# Mutating a nanobody against 5-carboxymethyl-2-hydroxymuconate Delta-isomerase

The target was 5-carboxymethyl-2-hydroxymuconate Delta-isomerase from Rickettsiales, possibly one domain of the full protein. The site was a helical surface mixing polar and acidic side chains with hydrophobic patches, and the binder was a 120-residue nanobody. All structures and binding effects here were calculated, and only experiments could confirm them.

Target sequence: MPHAVIEYTTNVNYPTEFAKITQIVHNVMIQSKLFSVKDIKTRSHKIDDFLLGEKGRQGSFVHVTIYLLEGRTILQKQTLSETLLEALQAPLINVDQLTINIQEIVKDTYRKHVRS

Starting nanobody: QVQLQESGGGLVQPGGSLRLSCAASGSILGIMRMGWYRQDPGKGRELVALIYSRGITIYAGSVKGRFTISRDNAKNTVYLEMSSLKPEDTAVYYCNALILTPDGRIPHFWGQGTQVTVSS

Residues are numbered sequentially along each chain, without an antibody numbering scheme. Initially, the nanobody's CDR1 and CDR2 faced the target helix carrying Thr79, Glu82, Thr83 and Glu86, while CDR3 reached Lys20, Ile24, Asn27 and Gln31. Each round was compared with the baseline, the leading design at that point, beginning with this nanobody.

## Round 1: I56V, L98Y and L100R

With I56V in CDR2 and L98Y and L100R in CDR3, the nanobody was predicted to bind far worse. Ile56 had rested against the target's Glu82, Leu98 had grazed Thr83, and Leu100 had lain against Ile24 and Ala87. The variant could not be placed reliably, so its contacts were unknown. A charged arginine may have suited that hydrophobic patch poorly, but its effect was not isolated.

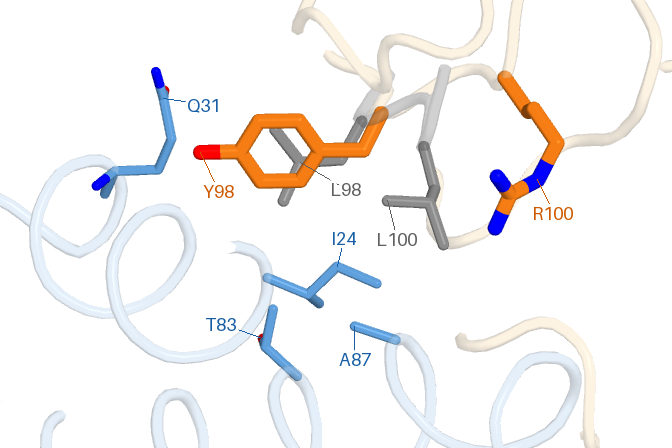
L98Y and L100R overlaid on the earlier pose near target Ile24, Gln31, Thr83 and Ala87, with old side chains gray, new ones orange and target residues blue. In every panel, a dashed line is a polar contact in that particular model; a bond that most other predictions lack is treated as absent in the text.

## Round 2: R33N and Y59R

Pairing R33N in CDR1 with Y59R in CDR2 was expected to give a much weaker binder. Arg33 had hydrogen-bonded to the target's Thr83, whereas Tyr59 only brushed Leu75. No dependable complex emerged. Asparagine can form hydrogen bonds too, but perhaps lacked the reach.

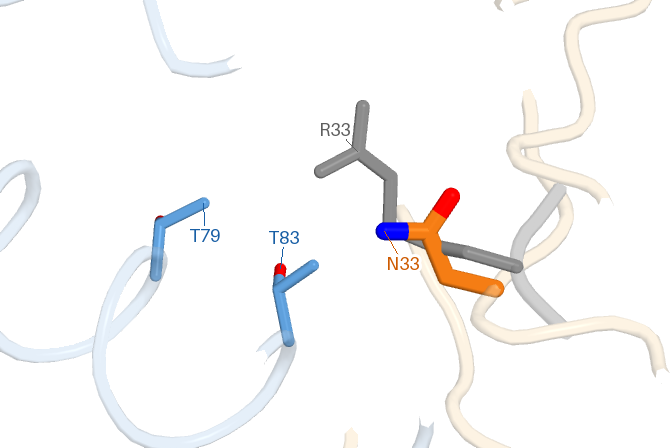
R33N beside target Thr79 and Thr83.

## Round 3: Y52S, Y59R and L100K

Y52S, Y59R and L100K together were predicted to make binding much worse. In CDR2, Tyr52 had lain across the target's Glu82, Thr83 and Glu86, hydrogen-bonding to Thr83 and the Thr79 backbone. Serine offered a hydroxyl without the ring, while the other mutations put positive charges where the baseline met Leu75 and Ile24. Any of these could explain why the variant's position was uncertain.

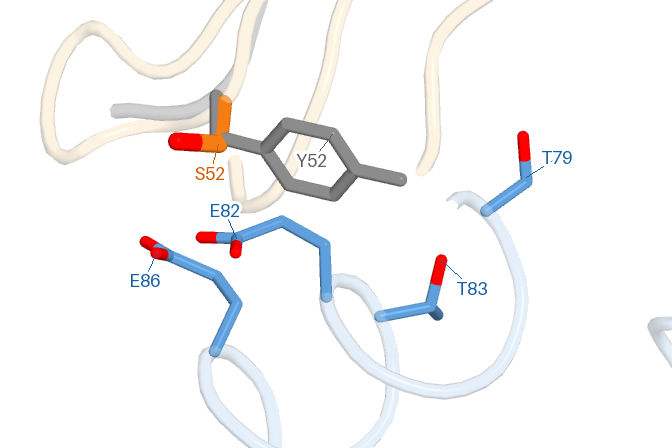
Y52S superimposed on the earlier pose, with target Thr79, Glu82, Thr83 and Glu86.

## Round 4: Y52R and R54N

The CDR2 double mutant Y52R and R54N was expected to be a far weaker binder. Arg54 had formed salt bridges with the target's Glu82 and Glu86 and leaned against Gln89. Moving the positive charge to position 52 produced no convincing arrangement, which suggested that a charge near those glutamates could not replace the original ring and arginine.

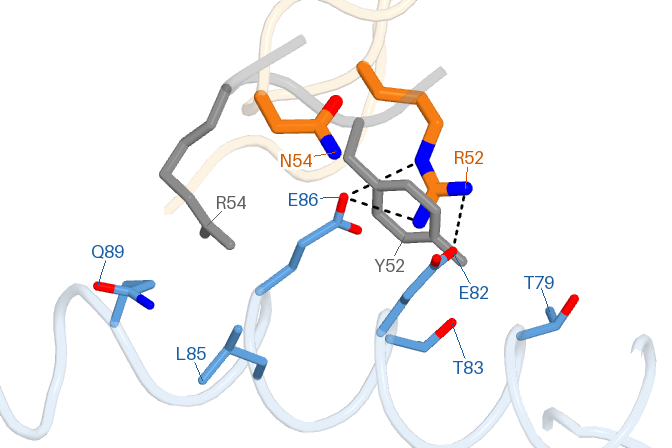
Y52R and R54N near target Glu82, Thr83, Glu86 and Gln89.

## Round 5: M32D and Y52F

Predicted binding was far worse with M32D and Y52F, and the docking was unresolved. Met32, in CDR1, had nestled against the target's Thr83, Glu86 and Ala87, so aspartate may have been repelled by Glu86. Phenylalanine also lacked the hydroxyl of Tyr52, and this round alone could not separate the two effects.

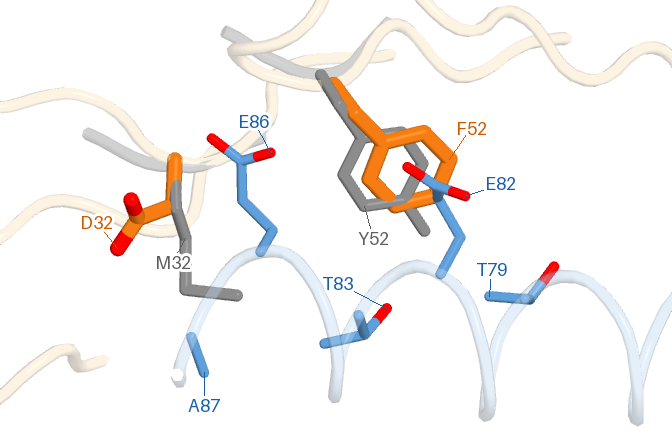
M32D and Y52F mapped onto the earlier pose near target Thr83, Glu86 and Ala87.

## Round 6: Y52F and R54F

The variant carrying Y52F and R54F was predicted to bind worse. It adopted a different pose, with both positions leaving the target's Glu82 and Glu86. Phe52 instead met Ile24 and Pro91, and Phe54 met Asn27 and Gln31. Without the arginine's salt bridges, CDR2 may have had less to hold it over the acidic patch.

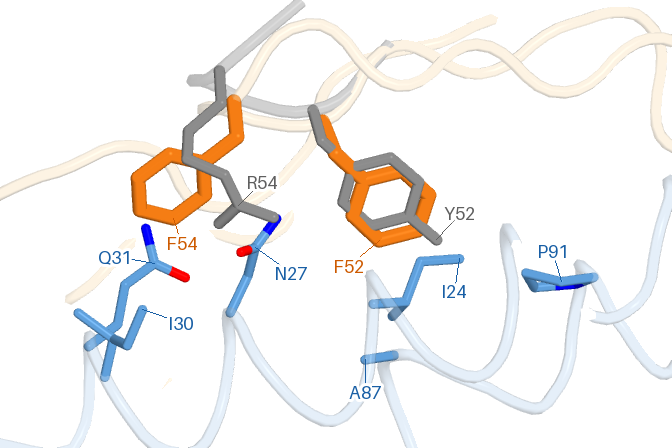
Y52F and R54F with the old binder laid onto the new pose, near target Ile24, Asn27, Gln31 and Pro91.

## Round 7: I58A, Y59T and L100G

A much weaker binder was expected from I58A, Y59T and L100G. Ile58, in CDR2, had covered the target's Gln78 and Glu82, Tyr59 had skimmed Leu75, and Leu100 had met Ile24 and Ala87. All the replacements were smaller, so lost hydrophobic surface was a plausible reason that no clear binding mode appeared.

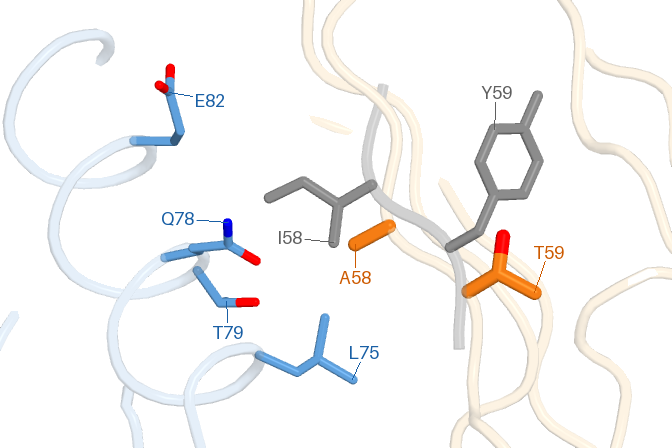
I58A and Y59T alongside target Leu75, Gln78, Thr79 and Glu82.

## Round 8: R33Y

On its own, R33Y was predicted to bind far worse. Arg33 had supplied a hydrogen bond to the target's Thr83, and with tyrosine the complex could not be modelled with confidence. This result belonged to one position. Together with round 2, it suggested that arginine's length, flexibility or charge mattered more than simply having a hydrogen-bonding group.

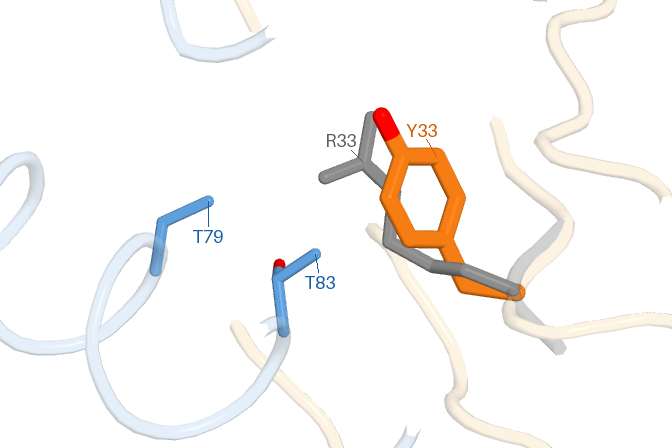
R33Y overlaid on the earlier pose beside target Thr79 and Thr83.

## Round 9: S53P, I58F and P102A

Combining S53P, I58F and P102A gave a design expected to be far weaker as a binder. Ser53 had hydrogen-bonded to the target's Glu86, Ile58 had contacted Gln78 and Glu82, and the Pro102 backbone had bonded to Lys20. Adding a proline to CDR2 and removing one from CDR3 could have reshaped both loops, though without a trustworthy pose the cause stayed open.

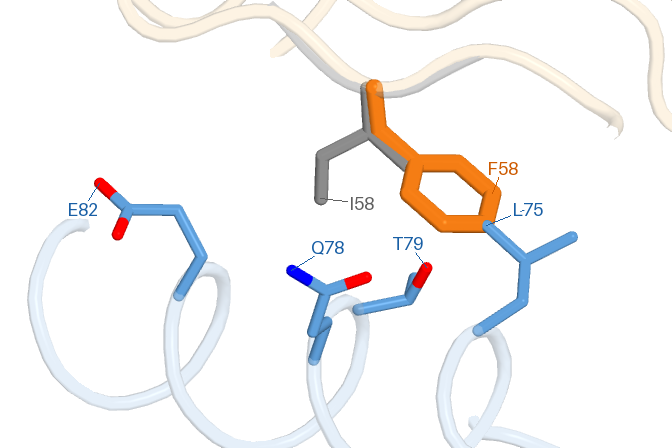
I58F set onto the earlier pose near target Leu75, Gln78, Thr79 and Glu82.

## Round 10: Y52H, Y59W and L100Q

The nanobody with Y52H, Y59W and L100Q was predicted to bind much worse and found no well-defined position. Histidine offered a smaller, polar ring where Tyr52 had covered the target's Thr83, and tryptophan added bulk near Leu75. Glutamine replaced a hydrophobic partner for Ile24. Their individual costs could not be told apart.

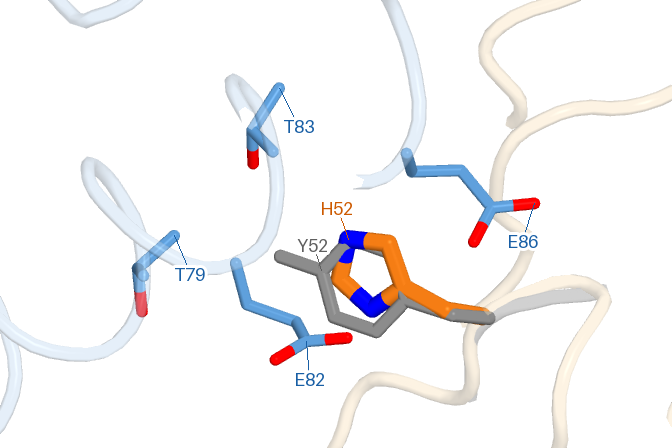
Y52H superimposed on the earlier pose, with target Thr79, Glu82, Thr83 and Glu86.

## Round 11: Y52F

Y52F alone was predicted to bind better, and it became the baseline. Phe52 still lay across the target's Glu82, Thr83 and Glu86, but lost the hydrogen bonds to Thr79 and Thr83. Elsewhere, Leu98 settled against Gln31, and Ile106 lost its backbone hydrogen bond to that residue.

The ring apparently mattered more than the hydroxyl, whose bonds may not have repaid the cost of shedding water. This also pointed to M32D and R54F as the harmful mutations in rounds 5 and 6, since each of those variants differed from this one only there.

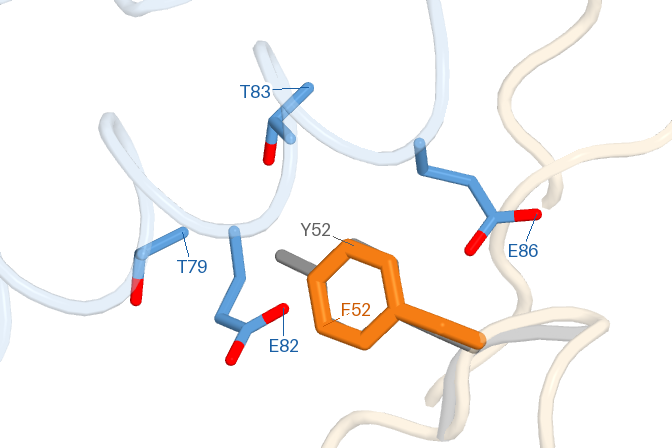
Y52F with target Thr79, Glu82, Thr83 and Glu86.

## Round 12: F52Y, S53I and R54F

Applying F52Y, S53I and R54F to the new baseline was expected to yield a far weaker binder. Besides restoring the tyrosine, this removed the groups behind Ser53's hydrogen bond to the target's Glu86 and Arg54's salt bridges with Glu82 and Glu86. The pose became uncertain, plausibly because hydrophobic side chains left those carboxylates without partners.

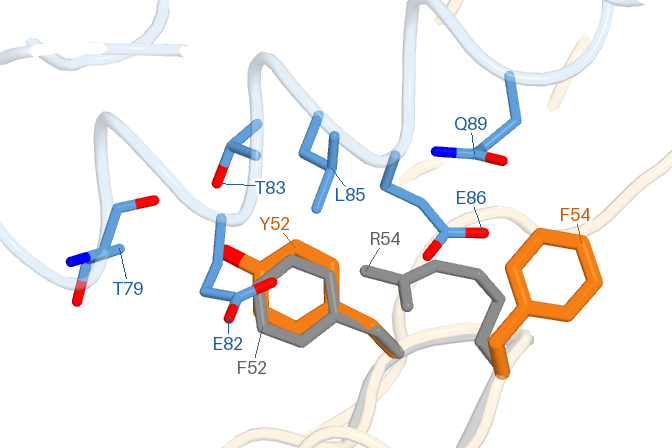
F52Y and R54F overlaid on the earlier pose near target Glu82, Leu85, Glu86 and Gln89.

## Round 13: M32L and I106V

With M32L and I106V, the design was expected to be a stronger binder, and both were carried forward. Leu32 met the target's Glu86 and Ala87 as methionine had, and Val106, in CDR3, kept the contacts with Asn27, Val28 and Gln31. Ser53 lost its hydrogen bond to Glu86. Both swaps preserved hydrophobic character, but the contacts did not explain the gain.

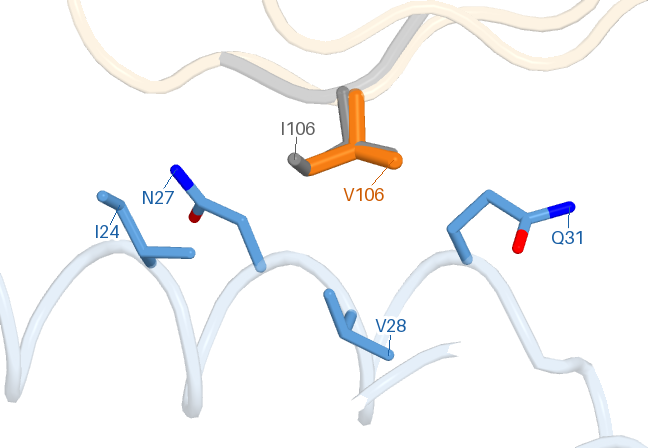
I106V beside target Ile24, Asn27, Val28 and Gln31.

## Round 14: I56T, I58L and G104L

I56T, I58L and G104L were together predicted to bind better, and all three entered the baseline. Thr56 stayed against the target's Glu82 and added a hydrogen bond to it. Leu58 kept Gln78 but traded Glu82 for Thr79. In CDR3, Leu104 retained glycine's backbone hydrogen bond to Asn27 while its side chain reached Lys20, Gln23 and Ile24.

A hydroxyl suits a carboxylate, and leucine can cover both isoleucine and the carbon stems of polar side chains. Either could have helped, though none of the mutations was tested alone.

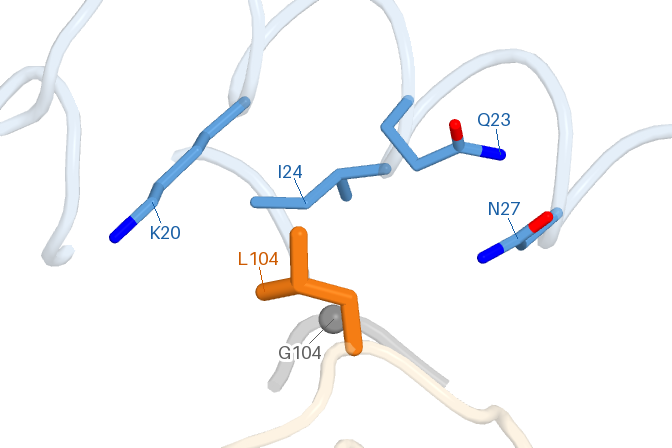
G104L with target Lys20, Gln23, Ile24 and Asn27.

## Round 15: L98G, L100A and L104R

Much worse binding was predicted for the CDR3 mutations L98G, L100A and L104R. Leu98 had rested on the target's Gln31, Leu100 on Ile24, and Leu104 on Lys20, Gln23 and Ile24. No credible complex remained. The loop had probably lost too much hydrophobic surface, and Arg104 may also have been repelled by Lys20.

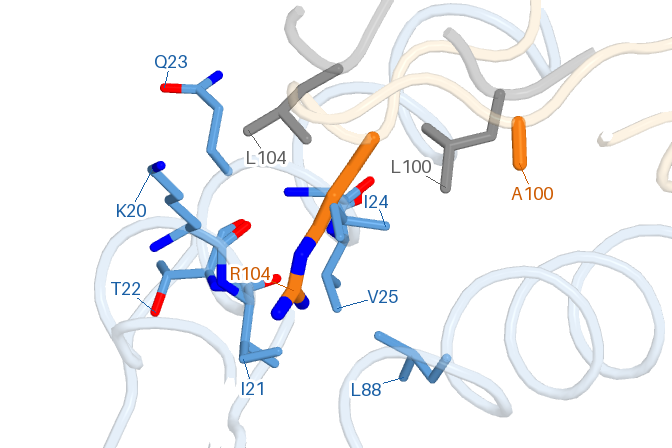
L100A and L104R mapped onto the earlier pose near target Lys20, Gln23 and Ile24.

## Round 16: S53R and R105L

The variant with S53R and R105L was predicted to bind about as well as the baseline, and neither mutation was kept. Ser53 had only grazed the target's Glu86, whereas Arg53 lay against it, forming a salt bridge and a hydrogen bond to its backbone. Position 105 merely brushed Asn27 with either side chain. The new bonds brought no net gain, perhaps because Arg54 already engaged this acidic patch.

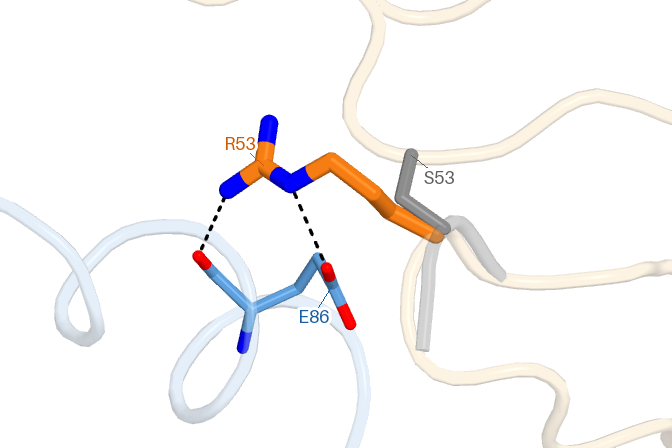
S53R beside target Glu86.

## The final design

The best design came from round 14 and carried M32L, Y52F, I56T, I58L, G104L and I106V. It was predicted to bind far better than the starting nanobody, with a confidently modelled interface.

Final nanobody: QVQLQESGGGLVQPGGSLRLSCAASGSILGILRMGWYRQDPGKGRELVALIFSRGTTLYAGSVKGRFTISRDNAKNTVYLEMSSLKPEDTAVYYCNALILTPDLRVPHFWGQGTQVTVSS

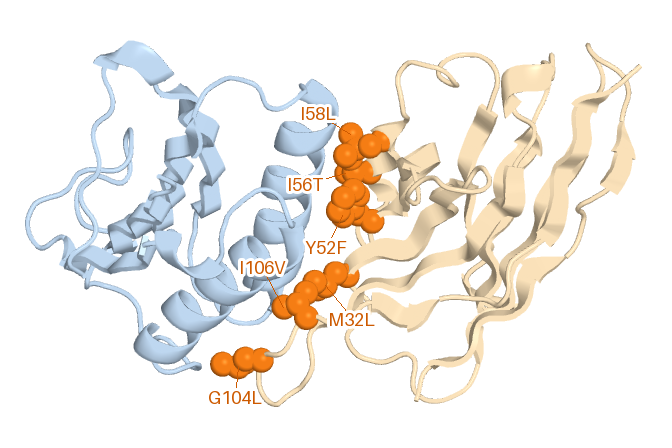
The whole final complex, with the target pale blue, the nanobody pale orange and side chains that differ from the start as orange spheres.

## What this target wants from a binder

Along the target's acidic helix, the predictions favored a phenyl ring at nanobody position 52 over Glu82, Thr83 and Glu86, with Arg33 bonding to Thr83 and Arg54 pairing with Glu82. Around these, they favored a hydrophobic residue at 32, a small hydrogen-bond donor at 56 and leucine at 58, although the replacements there were only assessed in combination. Leu47 and Leu50 added contact with the target's Leu75 and Thr79.

From Lys20 to Gln31 of the target, the predictions favored an aliphatic CDR3 face. The nanobody's Leu100 and Leu104 covered Ile24, while Leu98 and Val106 met Gln31. Hydrogen bonds ran from the backbone at 104 to Asn27 and from His108 to Gln31.

The clearest things to avoid, by these predictions, were tyrosine at 33, aspartate at 32 and phenylalanine at 54. Small or polar replacements at 52 and 100 also appeared only in much poorer designs, always alongside other mutations. Extra polar bonds were no guarantee of better predicted binding, whereas every accepted round preserved the ring, Arg33, Arg54 and the hydrophobic cover on Ile24.